# Substitutions in a minibinder against a Bacteroidota phosphatase

The target is a protein-tyrosine-phosphatase from Bacteroidota.

Target sequence: MRILMVCLGNICRSPLAEGIMKSKVAQNGLNWTVDSAGTGGWHSGELPDPRSRSTARQHGIDISDQRARQFRPQDFDDFDRIFVMDSQNFRDVIRQARNESDSLKVSLMLEESHPGENRSVPDPYYDDDGFEQVYQMLDDACHAFVERNIRV

Starting binder sequence: NEDEERFFEVAKEIEKKKPKSLEYDDNDDEIKIEIEYKDGSSLELKADKNKDFKLKYKDKDGNKVELKFKLEGDDWKKSANKYLKYLFPF

Computed backbone of the complex, before any changes:
Amino acid sequence: MRILMVCLGNICRSPLAEGIMKSKVAQNGLNWTVDSAGTGGWHSGELPDPRSRSTARQHGIDISDQRARQFRPQDFDDFDRIFVMDSQNFRDVIRQARNESDSLKVSLMLEESHPGENRSVPDPYYDDDGFEQVYQMLDDACHAFVERNIRV
Amino acid sequence: NEDEERFFEVAKEIEKKKPKSLEYDDNDDEIKIEIEYKDGSSLELKADKNKDFKLKYKDKDGNKVELKFKLEGDDWKKSANKYLKYLFPF
């Protein structure tokens, strides 16, 4: 399975989601690939936010190998599941979908832990204390997804 | 030029403002951003494939700034993103 995590800047939320999912994939012996991207392009080439890197490290996850990049229509071909962090990310990614097949790949990350509730992961950029909360939300959602999809 | 200097003045004005809502559209022809800040100020921005960069800022008191300039370089999105980074650290 090929998984893409998407937020606005690809520096705070989607890097954490990528790191968490990679950790769960490894823990379960899965051969899935995980990447992340941003709907905005102005952080391209940058490391994840230091607070995201610190929060991940506190949980034993190293995301310092990641570099921000902009989402592109080719990502619909390269990935099977595209998880967006919030409703604005969803609209921005869906606007780039070329057909219904592309659109069906896209869903809110928190639909995995809270189906039908249309929950968004808040952007923690202006709230240093929000990074652990975001980590916990993403950890719960990634856990739910892996549990549902661990089948031989 | 004078509009580029005024751009950095706007960037400094909004540096610590928190967004209340954000609308972002990015396609092959243009980038459009509309932000309302929690203090009631707002910003509208458009950059396009013709290398036009336009910004409208309204502070919480209703005072308005409007500026425009040409982007440089062959890749208009890359050039626009350099300015967007000054406005939107998030």
């Amino acid at each position: 399975m090929r998984i893409l995590m998407v937020c606005l800047g690809n520096i705070c939320r989607s890097p954490l989601a990528e790191g968490i999912m990679k950790s769960k994939v490894a823990q379960n012996g899965l051969n899935w690939t995980v990447d992340s991207a941003g709907t905005g392009g102005w952080h391209s080439g940058e490391l994840p936010d230091p607070r995201s890197r610190s929060t991940a490290r506190q949980h034993g996850i190293d995301i310092s190998d990641q570099r921000a990049r902009q989402f592109r229509p080719q990502d619909f071909d390269d990935f099977d599941r595209i998880f967006v962090m919030d409703s604005q990310n969803f609209r921005d990614v869906i606007r780039q979908a070329r057909n219904e097949s592309d659109s069906l790949k896209v869903s809110l990350m928190l639909e995995e832990s809270h189906p039908g509730e249309n929950r968004s992961v808040p952007d923690p950029y202006y709230d240093d204390d929000g990074f652990e909360q975001v980590y916990q939300m993403l950890d719960d959602a990634c856990h739910a997804f892996v549990e549902r999809n661990i089948r031989v | 030029n004078e509009d580029e200097e005024r751009f950095f003045e706007v960037a400094k004005e909004i540096e610590k403002k928190k967004p209340k809502s954000l609308e972002y559209d990015d396609n092959d022809d243009e980038i459009k951003i509309e932000i309302e800040y929690k203090d009631g100020s707002s910003l509208e921005l458009k950059a396009d494939k013709n290398k036009d960069f336009k910004l409208k800022y309204k502070d919480k008191d209703g005072n308005k700034v409007e500026l425009k300039f040409k982007l440089e370089g062959d890749d208009w999105k890359k050039s626009a993103n350099k300015y967007l980074k000054y406005l939107f650290p998030f």

Every structure and every verdict on binding here is a prediction drawn from a modelled interface, not a measurement.

## Design 1: Lys17→His and Asp26→Leu

With Lys17→His and Asp26→Leu in the starting binder, the modelled interface deteriorates sharply. In the parent, loop residue Lys17 only grazes target Tyr126, while Asp26, on the first strand, hydrogen-bonds to target Gln70. The variant cannot be placed reliably on the target, so the cause is unclear. The starting binder remains the parent.

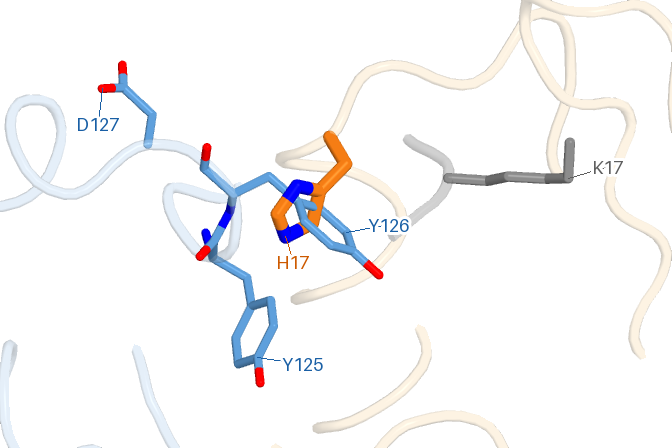
Lys17→His, with the variant laid onto the parent's pose, shows the old side chain in gray, the new in orange, and target Tyr125, Tyr126 and Asp127 in blue. Here and below, any dashes link polar atoms that lie close in one sampled model; the text counts only contacts that most of the models share.

## Design 2: Asp26→Gln and Asp52→Asn

Asp26→Gln and Asp52→Asn leave the modelled interface essentially unchanged. Glutamine, also polar, keeps the hydrogen bond to target Gln70, and position 52, on the fourth strand, makes no lasting contact either way. Among nearby adjustments, the salt bridge with target Arg95 passes from binder Asp25 to Glu23. Neither substitution is kept.

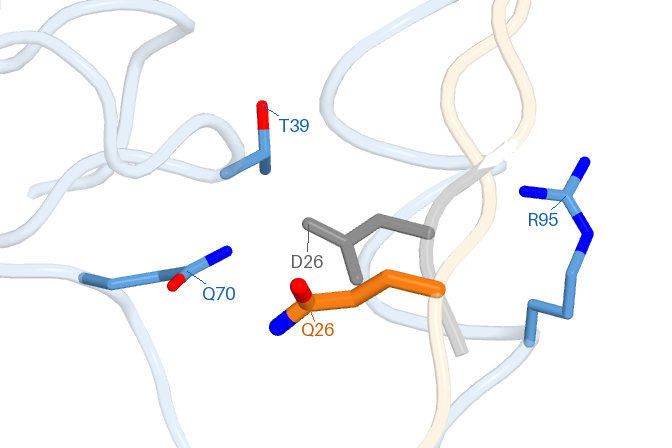
Asp26→Gln is shown with target Thr39, Gln70 and Arg95.

## Design 3: Asn27→Asp and Phe88→Leu

After Asn27→Asp and Phe88→Leu, the modelled interface holds about steady. Strand position 27 has no stable target contact before or after. In the binder's terminal loop, Leu88 preserves both the packing and the backbone hydrogen bond with target Trp42, suggesting that an aromatic ring is dispensable here. Binder Ile33 loses touch with that tryptophan, and the parent is retained.

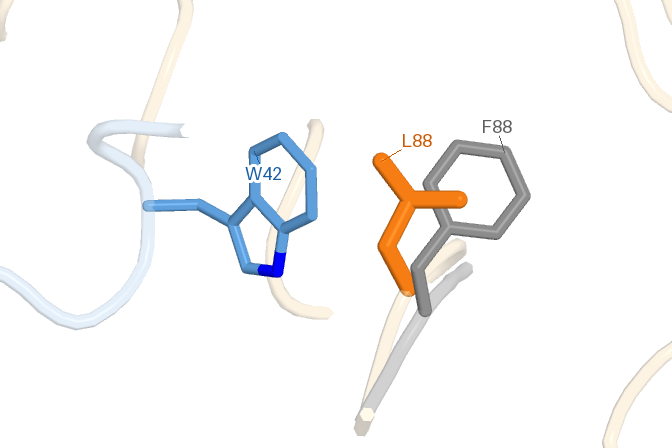
Phe88→Leu appears beside target Trp42.

## Design 4: Asp25→Trp and Pro89→Tyr

When Asp25→Trp joins Pro89→Tyr, the modelled interface deteriorates. The parent's Asp25, on the first strand, pairs with target Arg95. Its Pro89 rests against target Tyr125 and makes a backbone hydrogen bond to target His43. Proline's rigidity may hold the terminal loop in shape, but this discarded variant yields no dependable pose to inspect.

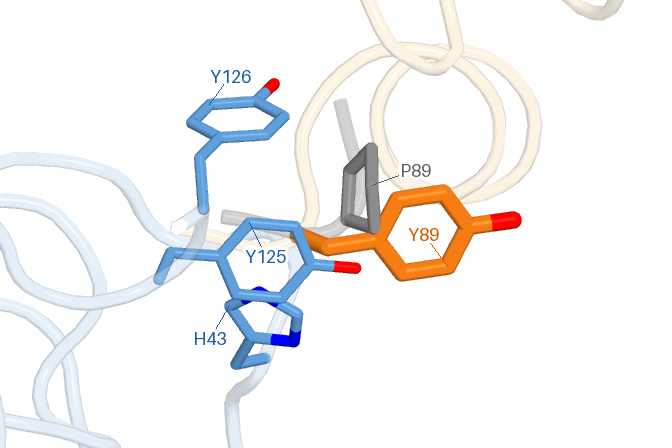
Pro89→Tyr is drawn with target His43, Tyr125 and Tyr126.

## Design 5: Ile33→Val and Pro89→Leu

This design combines Ile33→Val with Pro89→Leu, and the modelled interface deteriorates. The parent's Ile33 reaches from the second strand to target Trp42, and a shorter valine may not span that gap. Losing the proline could also explain the result, as in design 4. The variant's placement is uncertain, and the parent stays.

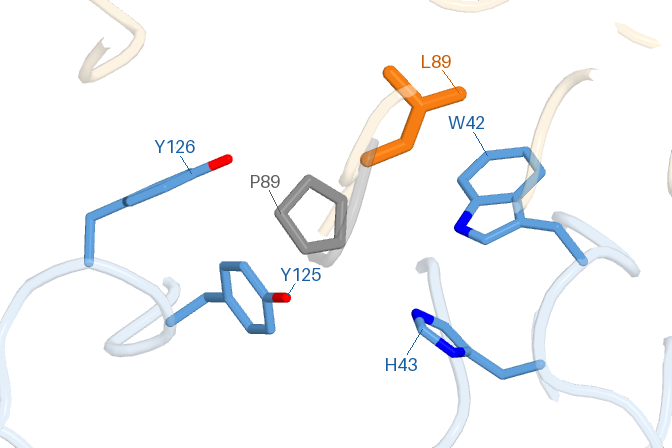
Pro89→Leu is shown with target Trp42, His43, Tyr125 and Tyr126.

## Design 6: Asp25→Phe and Phe90→Leu

Asp25→Phe and Phe90→Leu make the modelled interface deteriorate. Phe90, the parent's last residue, nestles against target Leu8, Tyr125 and Tyr126 while its backbone hydrogen-bonds to target Trp42 and His43. The variant gives up both this ring and the charge facing target Arg95. Its pose is unresolved, and it is set aside.

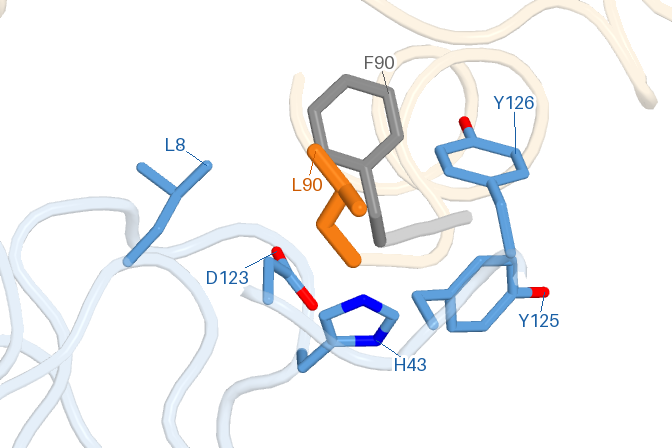
Phe90→Leu appears with target Leu8, His43, Asp123, Tyr125 and Tyr126.

## Design 7: Asp25→Ile and Phe90→Asn

With Asp25→Ile and Phe90→Asn at the same two positions, the modelled interface deteriorates. Isoleucine cannot form a salt bridge with target Arg95, and a small, polar asparagine probably suits the target's leucine and tyrosines less well than phenylalanine does. No trustworthy pose confirms either idea, and both substitutions are dropped.

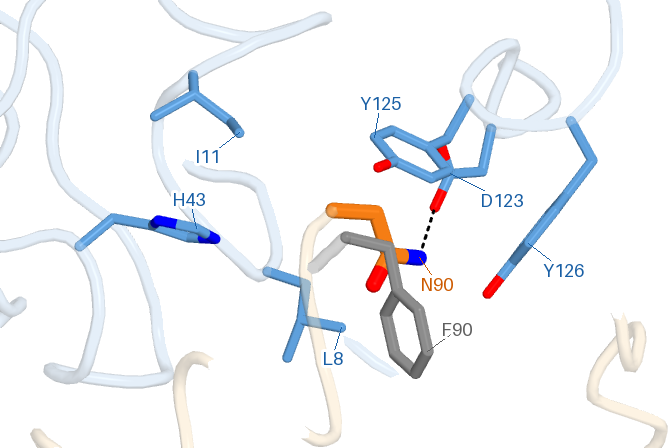
Phe90→Asn is drawn with target Leu8, Ile11, His43, Asp123, Tyr125 and Tyr126.

## Design 8: Glu23→Phe and Lys85→Leu

Glu23→Phe comes with Lys85→Leu, and the modelled interface deteriorates. In the parent, Glu23 on the first strand pairs with target Arg91, and Lys85 on the second helix with target Glu46. Hydrophobic replacements cannot make these salt bridges, a plausible cause, although the new contacts are uncertain. The parent stands.

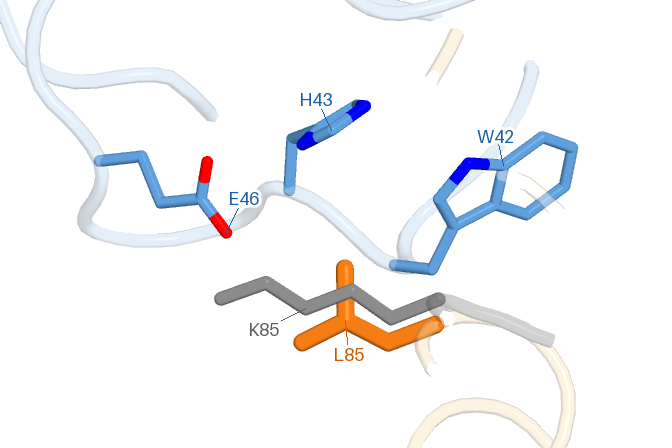
Lys85→Leu is shown with target Trp42, His43 and Glu46.

## Design 9: Asn81→Val and Phe90→Gln

Under Asn81→Val and Phe90→Gln, the modelled interface deteriorates severely. The parent's Asn81, on the second helix, lies against target Gly41 and Trp42. Branched valine is a poor helix former, and glutamine puts a polar amide where a ring was packed. Either could matter in this rejected design, which has no clear binding pose.

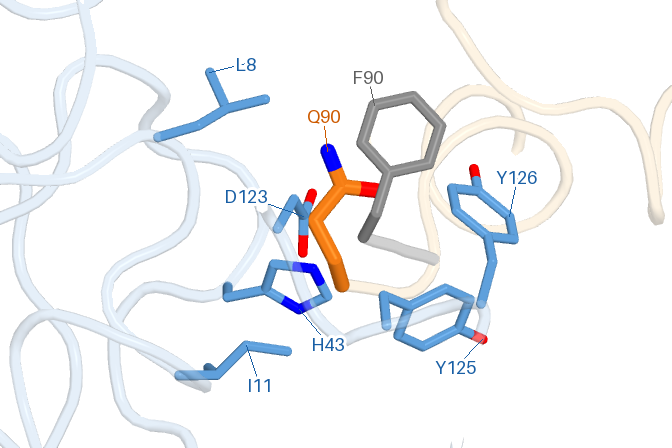
Phe90→Gln appears with target Leu8, Ile11, His43, Asp123, Tyr125 and Tyr126.

## Design 10: Leu22→Gln and Asn27→Thr

The binder's first strand takes Leu22→Gln and Asn27→Thr, and the modelled interface deteriorates. The parent's Leu22 merely brushes target Leu8 and Gln88, and its Asn27 makes no persistent contact. The variant cannot be positioned with confidence, and the contacts do not explain the loss. Neither substitution is carried forward.

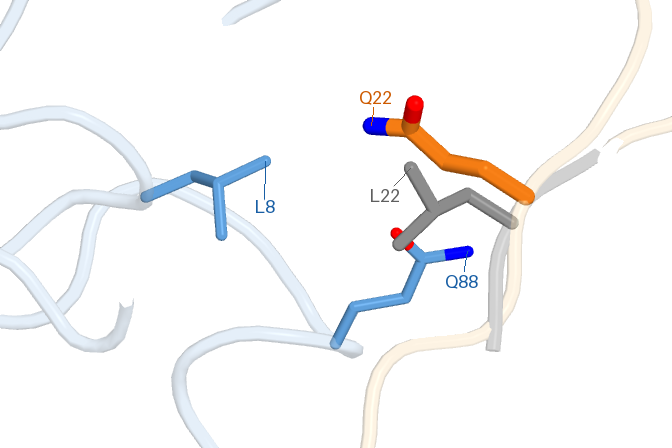
Leu22→Gln is drawn with target Leu8 and Gln88.

## Design 11: Asp25→Met and Asp26→Leu

With Asp25→Met and Asp26→Leu, the modelled interface stays much the same. Binder Met25 lies against target Arg95 without a salt bridge, and Leu26 trades the hydrogen bond to target Gln70 for packing against target Thr39. Binder Tyr24 leaves target Gly40 and Trp42 for new interactions with target Thr39, Gln88 and Asp92.

Neither aspartate therefore seems essential, which casts suspicion on the partner substitutions in designs 1, 4, 6 and 7. The parent is kept.

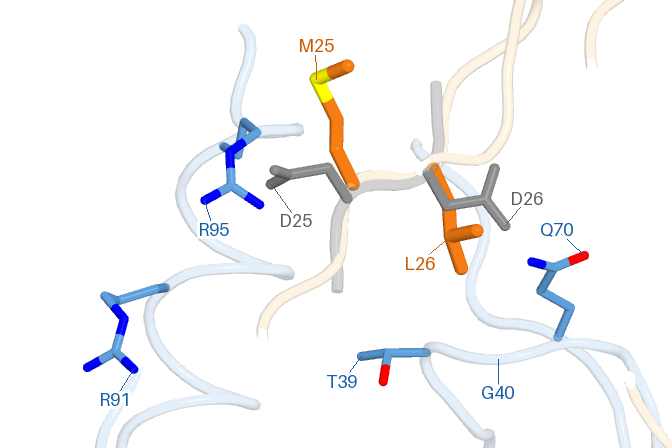
Asp25→Met and Asp26→Leu are shown with target Thr39, Gly40, Gln70, Arg91 and Arg95.

## Design 12: Glu15→Lys and Tyr24→Phe

When Glu15→Lys joins Tyr24→Phe, the modelled interface improves. Position 15, on the first helix, previously had no steady contact. Its backbone now hydrogen-bonds to target Tyr126, as does that of binder Lys17.

On the first strand, Phe24 still covers target Thr39, Gly40 and Trp42, but exchanges target Leu8 for Asp92. Lacking a hydroxyl, it loses the hydrogen bond to the backbone of target Thr39, and its own backbone bond moves from target Gln88 to Arg95. Either substitution could be responsible for the gain, and both pass into the new parent.

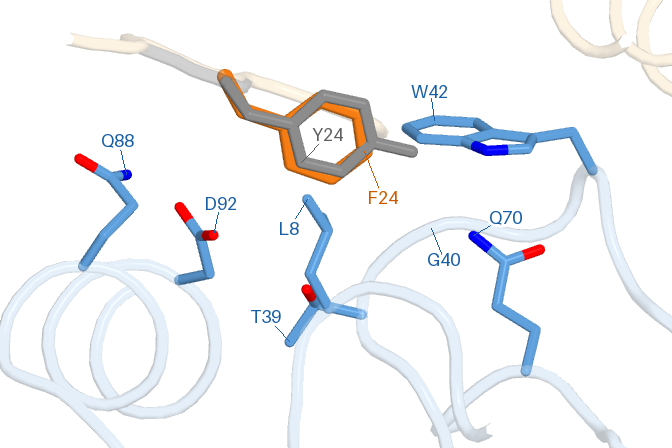
Tyr24→Phe appears with target Leu8, Thr39, Gly40, Trp42, Gln70, Gln88 and Asp92.

## Design 13: Phe24→Tyr and Phe90→His

Phe24→Tyr and Phe90→His cause the modelled interface to deteriorate greatly. The first restores the hydroxyl near target Thr39, and the second offers target Leu8, Tyr125 and Tyr126 a smaller, more polar ring. Aromatic character alone may not suffice at position 90, but the effects are entangled and the pose is unreliable. Design 12 remains the parent.

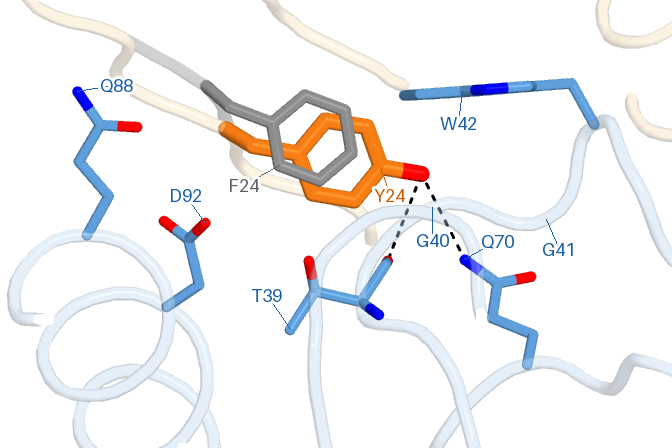
Phe24→Tyr is drawn with target Thr39, Gly40, Gly41, Trp42, Gln70, Gln88 and Asp92.

## Design 14: Phe24→Ile and Phe90→Leu

After Phe24→Ile and Phe90→Leu, the modelled interface deteriorates steeply. Yet the contacts change little: binder Ile24 loses only target Gly40, Leu90 keeps the phenylalanine's partners, and Leu22 settles against target Leu8. Flat rings may fill these sites better than branched chains, though the contacts alone do not explain so large a drop. The design is discarded.

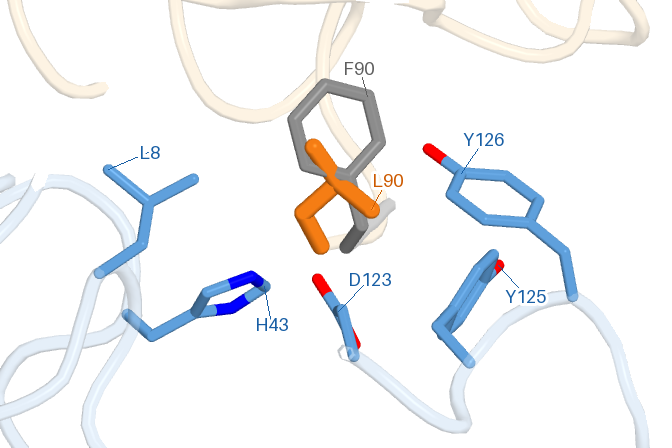
Phe90→Leu is shown with target Leu8, His43, Asp123, Tyr125 and Tyr126.

## Design 15: Ile33→Met and Lys85→Arg

This design pairs Ile33→Met with Lys85→Arg, and the modelled interface improves greatly. Binder Arg85 keeps the salt bridge with target Glu46, adds packing against target Trp42, His43 and Glu46, and hydrogen-bonds to that histidine. Binder Met33 touches Trp42 as isoleucine did, while Phe24 loses target Thr39.

Arginine's broad, flat guanidinium group offers a plausible explanation, but flexible methionine may also fit better, and neither is tested alone. This design becomes the parent.

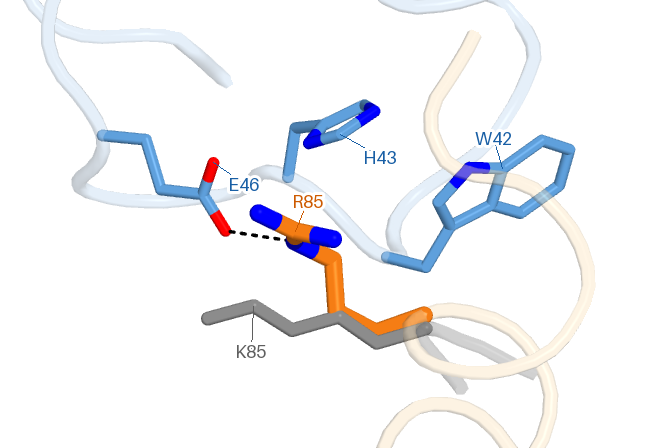
Lys85→Arg appears with target Trp42, His43 and Glu46.

## Design 16: Glu23→Leu and Met33→Tyr

With Glu23→Leu and Met33→Tyr, the modelled interface deteriorates sharply. Binder Leu23 forfeits the salt bridge with target Arg91 and only skims target Gln88. Binder Tyr33 still meets target Trp42, but other contacts rearrange: binder Phe24 moves from target Gly40 to Thr39 and Asp92, and binder Lys15 loses its bond to target Tyr126. The missing charge or the added bulk could be responsible, and neither substitution is kept.

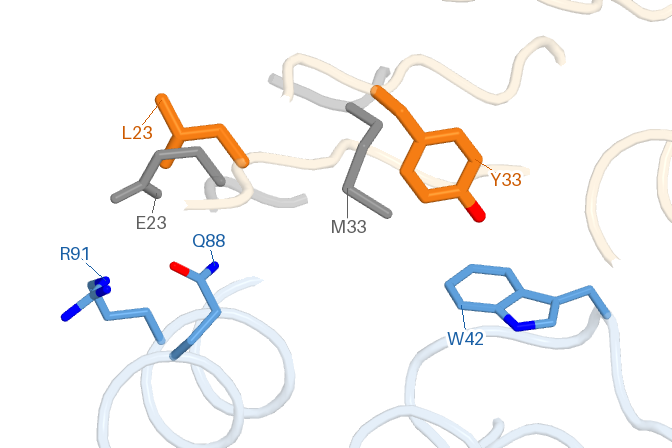
Met33→Tyr and Glu23→Leu are drawn with target Trp42, Gln88 and Arg91.

## What the predictions favor

Design 15 is the best overall, carrying Glu15→Lys, Tyr24→Phe, Ile33→Met and Lys85→Arg. Its interface is confidently modelled and predicted to be far better than the starting binder's.

Final binder sequence: NEDEERFFEVAKEIKKKKPKSLEFDDNDDEIKMEIEYKDGSSLELKADKNKDFKLKYKDKDGNKVELKFKLEGDDWKKSANKYLRYLFPF

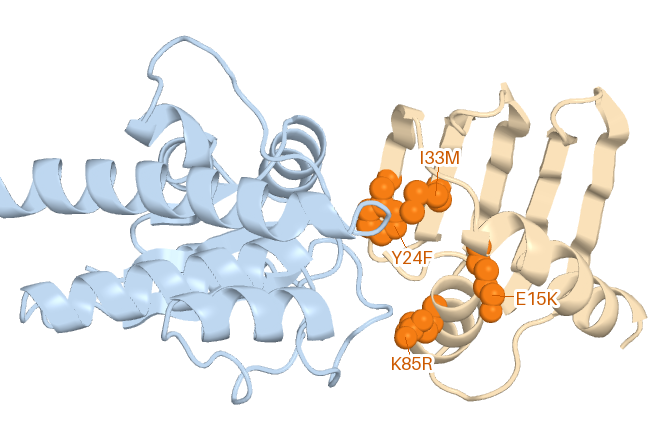
The whole final complex shows the target in pale blue and the binder in pale orange, with side chains that differ from the start as orange spheres.

The predictions favor a binder that surrounds target Trp42, here with Phe24, Met33, Asn81, Leu84, Arg85 and Phe88. They prefer phenylalanine at 24 together with lysine at 15, and methionine at 33 together with an arginine at 85 that also reaches target His43 and Glu46. Position 88 accepts either phenylalanine or leucine.

They also favor ending the binder with Pro89 and Phe90, which combine backbone hydrogen bonds to the target's Trp42–His43 loop with hydrophobic packing around target Leu8, Tyr125 and Tyr126. An acidic residue at binder position 23, facing target Arg91, appears worth keeping, whereas positions 25 and 26 tolerate some uncharged replacements.

The predictions disfavor designs that replace Pro89 or Phe90, make position 23 or 85 hydrophobic, or put isoleucine at 24 or valine or tyrosine at 33. Because every substitution comes with a partner, these lessons are inferences, firmest at Phe90, where every replacement accompanies a poorer modelled interface.